# A nanobody at the surface of the mRNA interferase EndoA

The starting design is a 124-residue nanobody (VHH) that lays all three of its complementarity-determining regions (CDRs) against strands and neighbouring loops of the mRNA interferase EndoA from Eubacteriales. All structures and binding effects here are computed rather than measured, and may be mistaken.

Target sequence: MEMELKKYDIVIADFGEDEFAGEQAGVRPCVIIQNNTGNKHSCTTIVMALTTKIKKLRQPTHFLLIPGSDNGLRQESMVLGECIRQISKERIIGKIGSVENTDDRSEIKRVYNANFGED

Starting nanobody sequence: QVQLQESGGGLVQTGGSLRLSCKASGRTVGIRSMAWSRQAPGKQREFVASIGLKTGKAYYSGSVKGRFTVSRDNAKETVYLQMNDLKPEDSAVYYCAAAVKESGADDNEFRVYWGRGTQVTVSS

Modelled complex:
Amino acid sequence: MEMELKKYDIVIADFGEDEFAGEQAGVRPCVIIQNNTGNKHSCTTIVMALTTKIKKLRQPTHFLLIPGSDNGLRQESMVLGECIRQISKERIIGKIGSVENTDDRSEIKRVYNANFGED
Amino acid sequence: QVQLQESGGGLVQTGGSLRLSCKASGRTVGIRSMAWSRQAPGKQREFVASIGLKTGKAYYSGSVKGRFTVSRDNAKETVYLQMNDLKPEDSAVYYCAAAVKESGADDNEFRVYWGRGTQVTVSS
Repeated sequence: MEMELKKYDIVIADFGEDEFAGEQAGVRPCVIIQNNTGNKHSCTTIVMALTTKIKKLRQPTHFLLIPGSDNGLRQESMVLGECIRQISKERIIGKIGSVENTDDRSEIKRVYNANFGED
Repeated sequence: QVQLQESGGGLVQTGGSLRLSCKASGRTVGIRSMAWSRQAPGKQREFVASIGLKTGKAYYSGSVKGRFTVSRDNAKETVYLQMNDLKPEDSAVYYCAAAVKESGADDNEFRVYWGRGTQVTVSS
């Protein structure tokens, strides 16, 4: 079966070298947060990084995503709502899964809104 | 270390089919995703398809959507690319890649391994 890149997909992407402090670098997993119209028509997408450095769990932009049968993760990973980045689809090495759990999807939306939404 | 070996390339007529294989060997337990890319002479390497080894979920480039199917056989540590309705524009060297989370890696960092490639030539 053929699948397009979709919101909530978990992909491995090459973020490149660490050229500036604080930016994501290297080859690592991320979750797609761009709407699917954009995912269909653009050469770019928008992602949130996933890290295994579990810090500051009380920070409202963080959500600890647990391995599940659909998301392809084998280790707990924190979704970083403050690490939103546009990337070229050419940076995508491959897809490992997608976030299908509705509670997890709601938490991803919450951490996005913690940055962008009303204070 | 992971080694990747592609096979199944060759010469085929327009509209024909080929099936590529990529066998992984070495320390394969860390492989999370395998992918196919291709490079035609004078062009940049481009993504073709990938499959997550845990989930079986696949992703395709728009240029091959509906014509190519990626699949896996975890018991043989092999992924396949079934290529149907081939066009001259599909002529390229096809490379297999594996995204591997190795034991002891810092943070969520992965390493990418590439095969040597297999030539696919589609004639008119």

Numbering runs sequentially along each chain and follows no antibody scheme. In CDR3, A99, F110 and V112 cover a hydrophobic patch formed by target I12, V27, P29 and I93, while binder D107 and N108 make polar contacts around target T52. CDR2 follows the target strand from K95 to G97, and R32 of CDR1 lies against target R74. Each design is made from the best sequence so far, called the parent sequence, and compared with it. All replacements are in the binder.

## The hydrophobic patch and its surroundings

The first design carries F110Y in CDR3, where phenylalanine rests on target I12, V27 and P29 and shares a backbone hydrogen bond with V27. It is inferior to the parent sequence by the score. The complex cannot be placed reliably, so any cause is tentative, but the added hydroxyl may be awkward in these nonpolar surroundings.

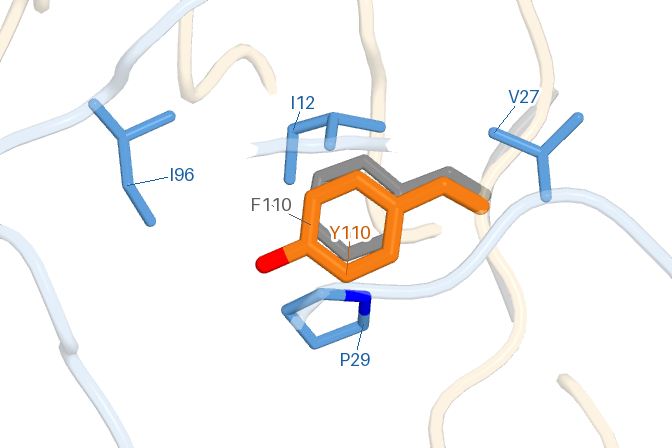
Replacement F110Y beside target I12, V27, P29 and I96, with the old side chain in gray, the new one in orange and target residues in blue. Throughout, dashed lines are the polar contacts of just the one model drawn; a bond that most other predictions lack is treated as absent in the text.

G30S adds a small polar side chain to a CDR1 glycine that has no steady contact with the target. By the score this design is inferior. Its pose is uncertain and contacts do not explain the loss, although the loop may rely on the backbone freedom of glycine.

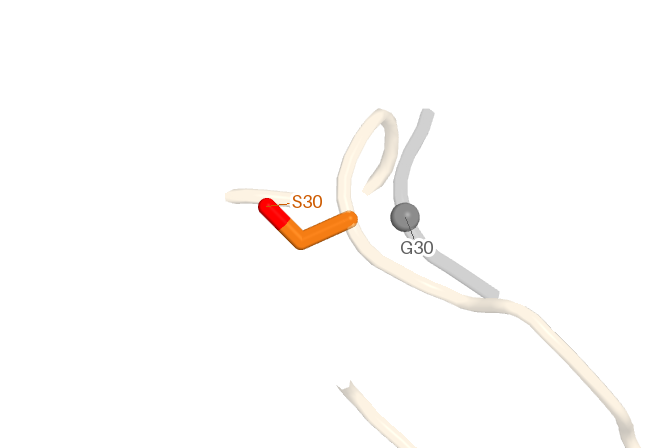
Replacement G30S, with no target residue near enough to be drawn.

The next design combines T55V and Y59F in CDR2 with N108E in CDR3. T55 touches target D70 and hydrogen-bonds to the I96 backbone, Y59 lies on target K95, and N108 sits against target P29 and T52, hydrogen-bonding to L50 and T52. The combination is far inferior by the score. No dependable pose emerges. Removing hydroxyls or adding a longer, charged side chain could disturb the fit, but these effects cannot be separated.

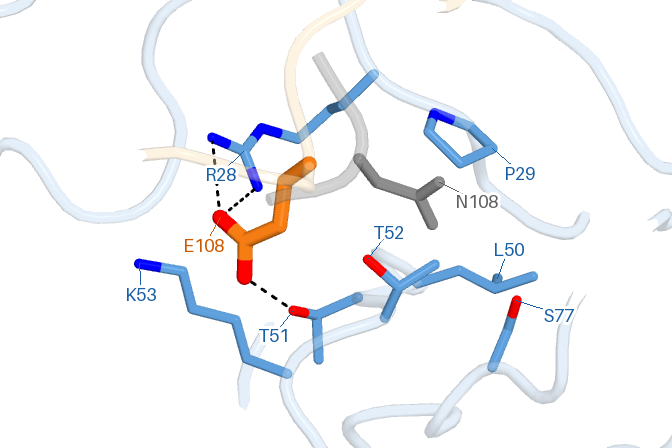
Replacement N108E among target residues including R28, P29, L50 and T52.

R32S shortens the CDR1 arginine that leans on target R74 despite their shared positive charge. The score is essentially unchanged, and the parent sequence stays. Serine only grazes target R74 and I96, while the backbone of binder I31 gains a hydrogen bond to R74. Relief of repulsion may be offset by lost packing.

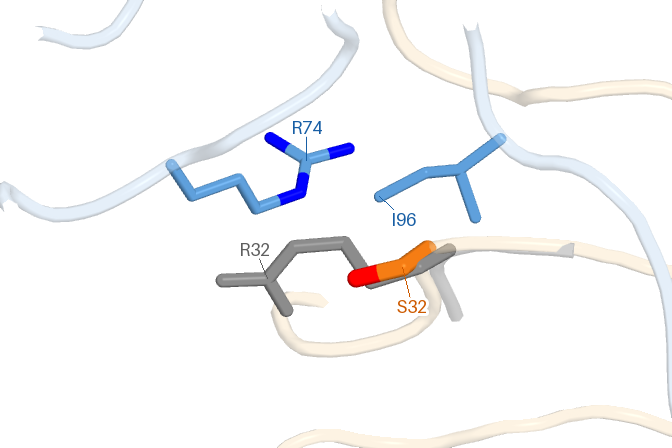
Replacement R32S near target R74 and I96.

S33F in CDR1 comes together with A99V, F110Y and V112A in CDR3. In the parent sequence, S33 skims target G94, K95 and I96, A99 touches target I12, F110 covers target I12, V27 and P29, and V112 meets target V27 and I93. This design is superior by the score, and all four replacements are carried forward.

The pose shifts. F33 spreads over target I12, I93, G94 and I96, V99 reaches I93 as well as I12, Y110 keeps the phenylalanine's contacts, and A112 largely withdraws. Framework R45 gains a hydrogen bond to the target E90 backbone, while binder K54 and T55 lose contacts along target D70 to L73. Fuller coverage of the hydrophobic strands is a plausible reason, though no single replacement can be credited. F110Y, unfavorable alone, is acceptable in this company.

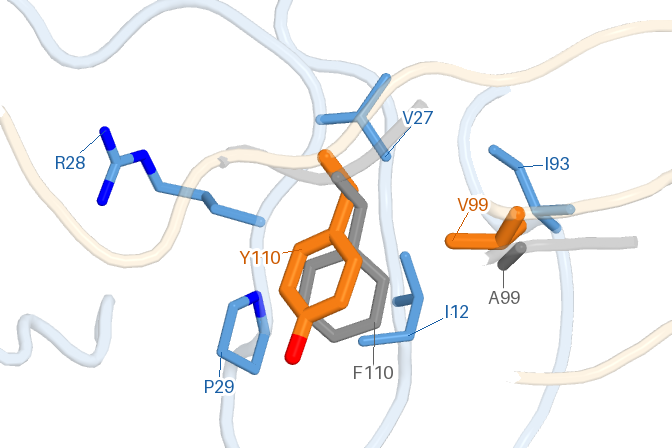
Replacements F110Y and A99V against target I12, V27, R28, P29 and I93.

## The charged borders at target R28 and R74

S103E, E109R and Y110R all alter the charge of CDR3. S103 has no steady target contact, E109 brushes target V27 and R28, and Y110 lies on target I12, V27 and P29. The design is level with the parent sequence by the score and is not kept. R109 forms a salt bridge with target E17 but approaches the positive R28, and R110 retains only the contacts with target V27. Binder D106 pairs with target K53, while binder R32 loses its packing against R74. These gains and losses may cancel.

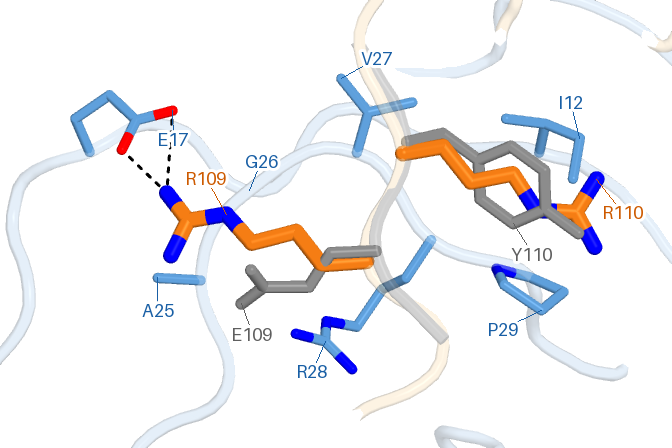
Replacements Y110R and E109R with target residues including I12, E17, V27, R28 and P29.

D107G removes a CDR3 side chain that forms a salt bridge with target R28, hydrogen-bonds to T51 and the T52 backbone, and touches K53. The score hardly moves, and aspartate stays. Glycine makes only glancing contact with these residues, suggesting that the polar network yields little net benefit, perhaps because water competes for the same groups.

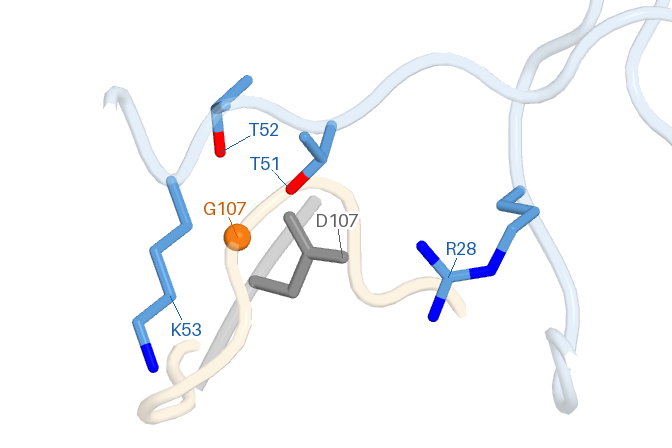
Replacement D107G beside target R28, T51, T52 and K53.

R32Y puts an aromatic ring in place of the CDR1 arginine, which now hydrogen-bonds to the target G72 backbone and still lies against R74. The design proves superior by the score and becomes the parent sequence. Y32 packs against target R74 and hydrogen-bonds to it through its own backbone. Elsewhere, binder D106 gains a salt bridge with target K53, and framework R45 loses its bond to target E90. Tyrosine probably removes the repulsion while preserving the packing that serine gives up.

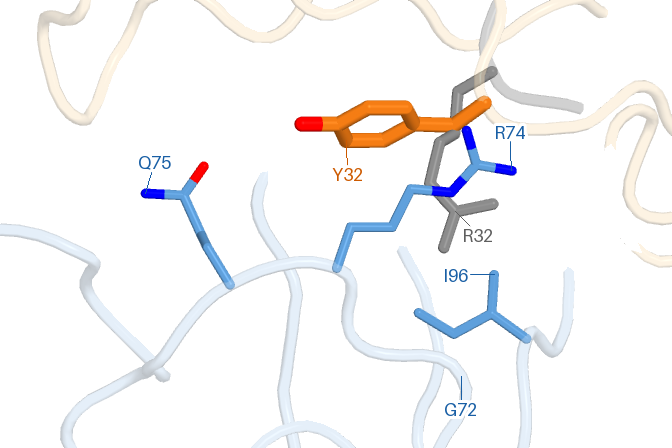
Replacement R32Y near target G72, R74, Q75 and I96.

Y59I in CDR2 is paired with D107L and N108G in CDR3. Y59 spans target K95, I96 and G97, D107 engages target R28 and T51, and N108 just reaches target R28. By the score, the result is inferior. I59 no longer reaches target G97, neither new CDR3 residue holds a steady contact, and the salt bridge from binder D106 disappears. Reduced strand coverage and a looser CDR3 could both contribute.

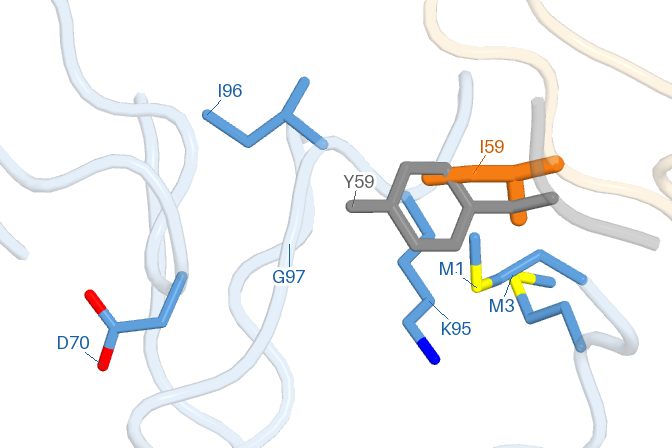
Replacement Y59I with target residues including M3, K95, I96 and G97.

## The target strand at I96 and the loop at T52

G52L places a branched hydrophobic side chain at a CDR2 glycine with no steady target contact. This design is superior by the score, and leucine is retained. L52 rests on target I96, although binder D106 loses its salt bridge with target K53. The likely gain comes from burying more of the strand's nonpolar surface.

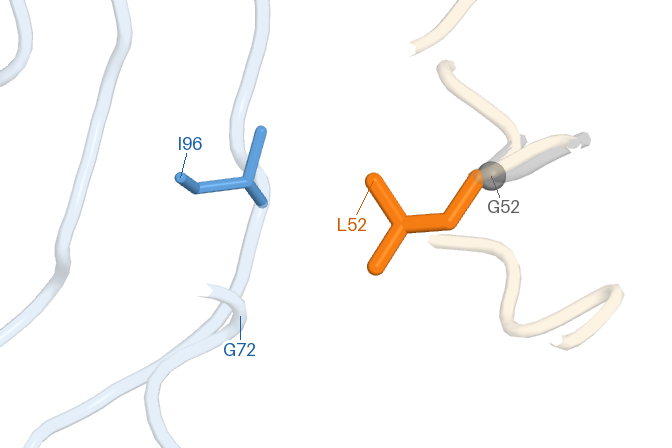
Replacement G52L next to target G72 and I96.

N108T changes a CDR3 asparagine that, in this parent sequence, hydrogen-bonds to target R28 and the A25 backbone. The two sequences are comparable by the score, so asparagine remains. Threonine instead sits against target T52 and hydrogen-bonds to T52 and Q75, apparently exchanging one set of contacts for another of similar value.

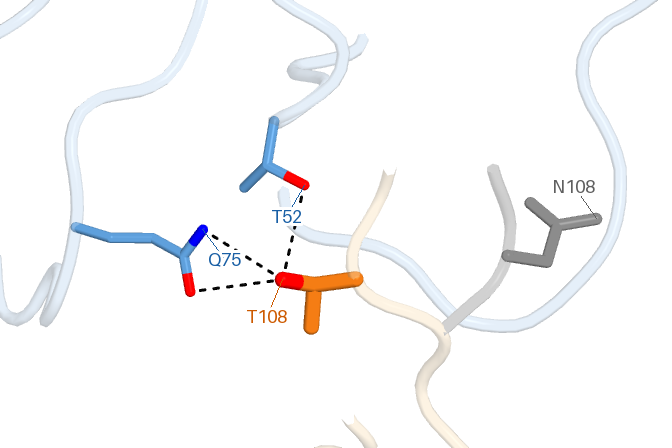
Replacement N108T near target T52 and Q75, with the old binder laid onto the new pose.

L52P substitutes proline for the CDR2 leucine resting on target I96. The design is inferior by the score. Proline still touches I96, and binder Y32 gains contact with target I12, but binder K57 loses its bonds to target S69 and D70, and framework Q44 its bond to target S88. The constrained backbone of proline may reshape CDR2 and displace its neighbours.

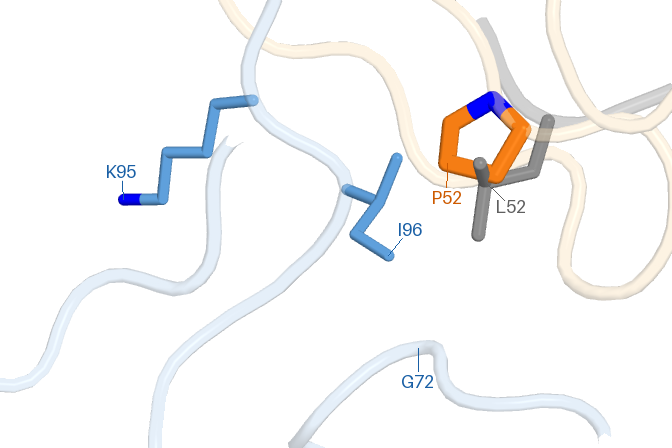
Replacement L52P beside target G72, K95 and I96.

K54E reverses the charge of a CDR2 lysine that now has no steady target contact. The score shows no clear difference, and the parent sequence is unchanged. E54 forms a salt bridge with target R74, while binder D107 loses its hydrogen bond to target T51. The new ion pair may do little more than repay the cost of shedding water.

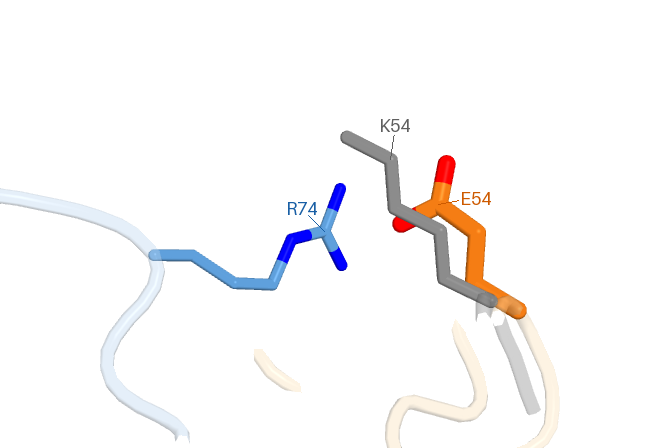
Replacement K54E near target R74.

Another design joins L52Y and Y59L in CDR2 with D107S in CDR3. L52 touches target I96, Y59 covers target K95 to G97, and D107 contacts target R28, T51 and K53. It is far inferior by the score. Y52 packs against and hydrogen-bonds to target G72 and I96, but L59 misses G97 and S107 has no steady partner. Binder F33 loses target I93, and binder K57 loses its salt bridge with D70. In the framework, Q44 meets target C43 and E46 nears the likewise negative target E4. Such scattered changes suggest that the altered CDR2 seats the nanobody less favorably, though no replacement is isolated.

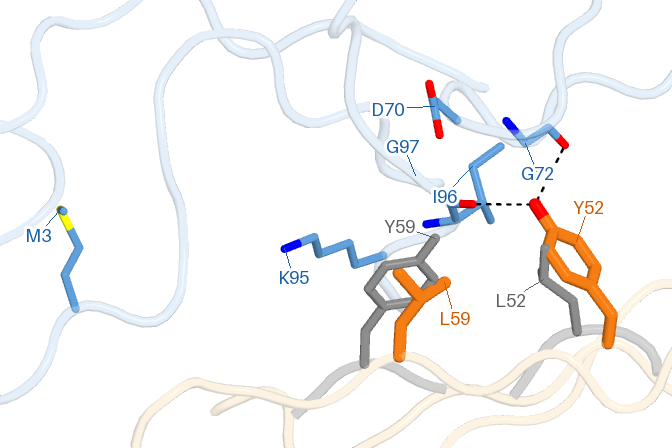
Replacements Y59L and L52Y with target residues including G72, K95, I96 and G97.

S50R and Y59R in CDR2 accompany N108D in CDR3. S50 hydrogen-bonds to the target K95 backbone, Y59 lies along that strand, and N108 bonds to target A25 and R28. The score places this design as far inferior to the parent sequence. R50 keeps the backbone bond, and D108 gains a salt bridge with target R28 and bonds to T51 and T52. However, R59 brings positive charge beside target K95, as binder K54 does beside target R74. Binder L52 and K57 lose their contacts, while framework Q44 meets target C43. Repulsion and crowding around CDR2 plausibly outweigh the added polar contacts.

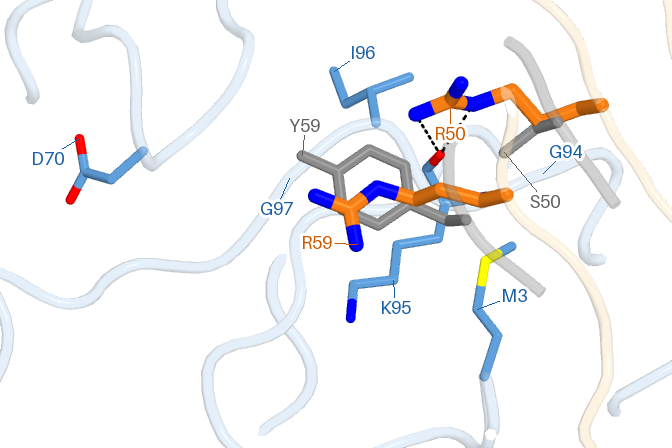
Replacements Y59R and S50R with target residues including D70, G94, K95, I96 and G97.

## The target loops bearing K53 and Q75

Y32Q, K57I, D107H and Y110L span all three CDRs. Y32 contacts target G72, R74 and I96, K57 bonds to target S69 and D70, D107 engages target R28, T51 and K53, and Y110 covers target V27 and P29. The design is on a par with the parent sequence by the score and is not adopted. Q32 still touches target R74, I57 scarcely reaches target S69, H107 keeps target K53, and L110 lies on target I12 and V27. The remaining packing may suffice, with the lost polar bonds contributing little.

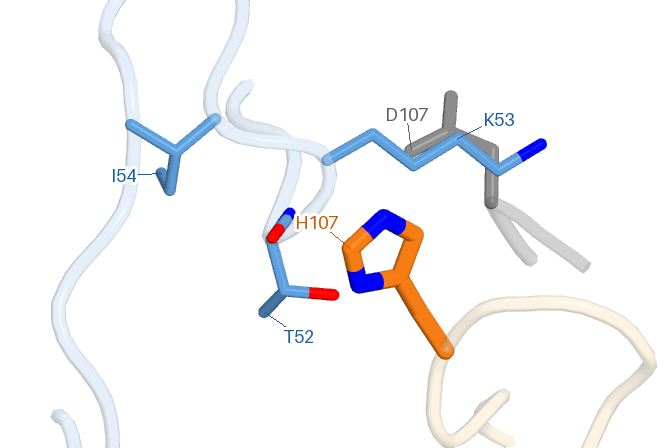
Replacement D107H near target T52, K53 and I54, with the old binder superimposed on the new pose.

N108V puts a nonpolar side chain in place of the CDR3 asparagine bonded to target A25 and R28. By the score little changes, and the parent sequence stands. Valine nestles against target T52 and Q75, with a backbone hydrogen bond to T52. Binder D107 also gains contact with T52 but releases target R28 and T51, so new packing seems to balance lost polar bonds.

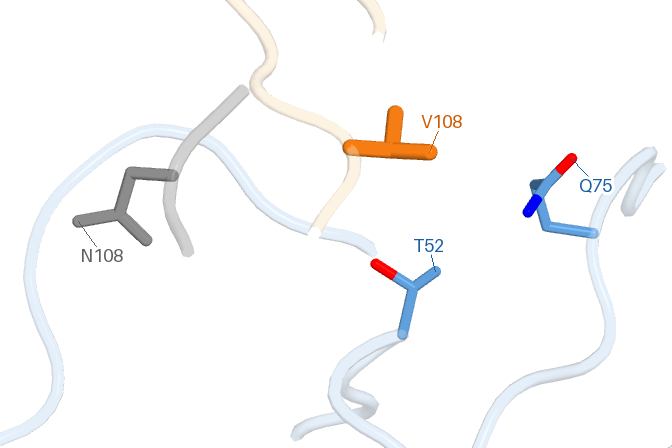
Replacement N108V beside target T52 and Q75, with the old binder laid onto the new pose.

K54E in CDR2 is now combined with K101E and N108V in CDR3. K54 has no steady partner, K101 hydrogen-bonds to target Q75, and N108 bonds to target A25 and R28. This design is superior by the score, and all three replacements are kept. E54 and E101 both form salt bridges with target R74, and V108 settles against target T52 and Q75. Binder D106 gains packing against target K53, and D107 again trades target R28 and T51 for T52. Since K54E and N108V are each neutral alone, the gain may come from K101E or from their cooperation in giving this positive loop a complementary surface.

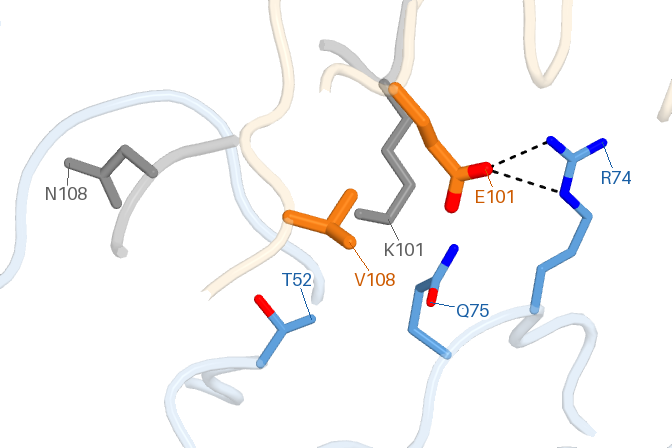
Replacements N108V and K101E near target T52, R74 and Q75, with the old binder superimposed on the new pose.

## The interface as a whole

This last design is the best overall, far superior to the starting design by the score, and its interface is predicted with confidence. It carries R32Y, S33F, G52L, K54E, A99V, K101E, N108V, F110Y and V112A.

Final nanobody sequence: QVQLQESGGGLVQTGGSLRLSCKASGRTVGIYFMAWSRQAPGKQREFVASILLETGKAYYSGSVKGRFTVSRDNAKETVYLQMNDLKPEDSAVYYCAAVVEESGADDVEYRAYWGRGTQVTVSS

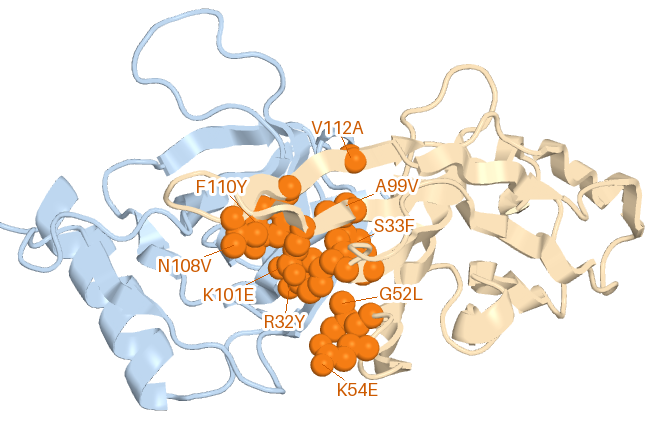
The whole final complex, with the target in pale blue, the binder in pale orange and side chains that differ from the start as orange spheres.

The predictions favor hydrophobic coverage of target I12, I93 and I96, supplied here by binder F33, L52, V99 and framework W114. Leucine at binder position 52 is preferred to both glycine and proline. Binder Y110 covers target V27 and P29, although leucine or arginine is tolerated there in combinations. Along target K95 to G97, the predictions favor keeping binder S50 and Y59. Every design that replaces Y59 is inferior, but each also carries other changes.

Around target R74, they favor a neutral side chain large enough to pack at binder position 32, and glutamates at 54 and 101 in combination with valine at 108 against target T52 and Q75. Binder position 107 is more permissive than its polar contacts suggest, and an added salt bridge alone need not improve predicted binding. The predictions argue against serine at binder position 30, proline at 52, and combinations that bring bulky positive side chains into CDR2 beside target K95.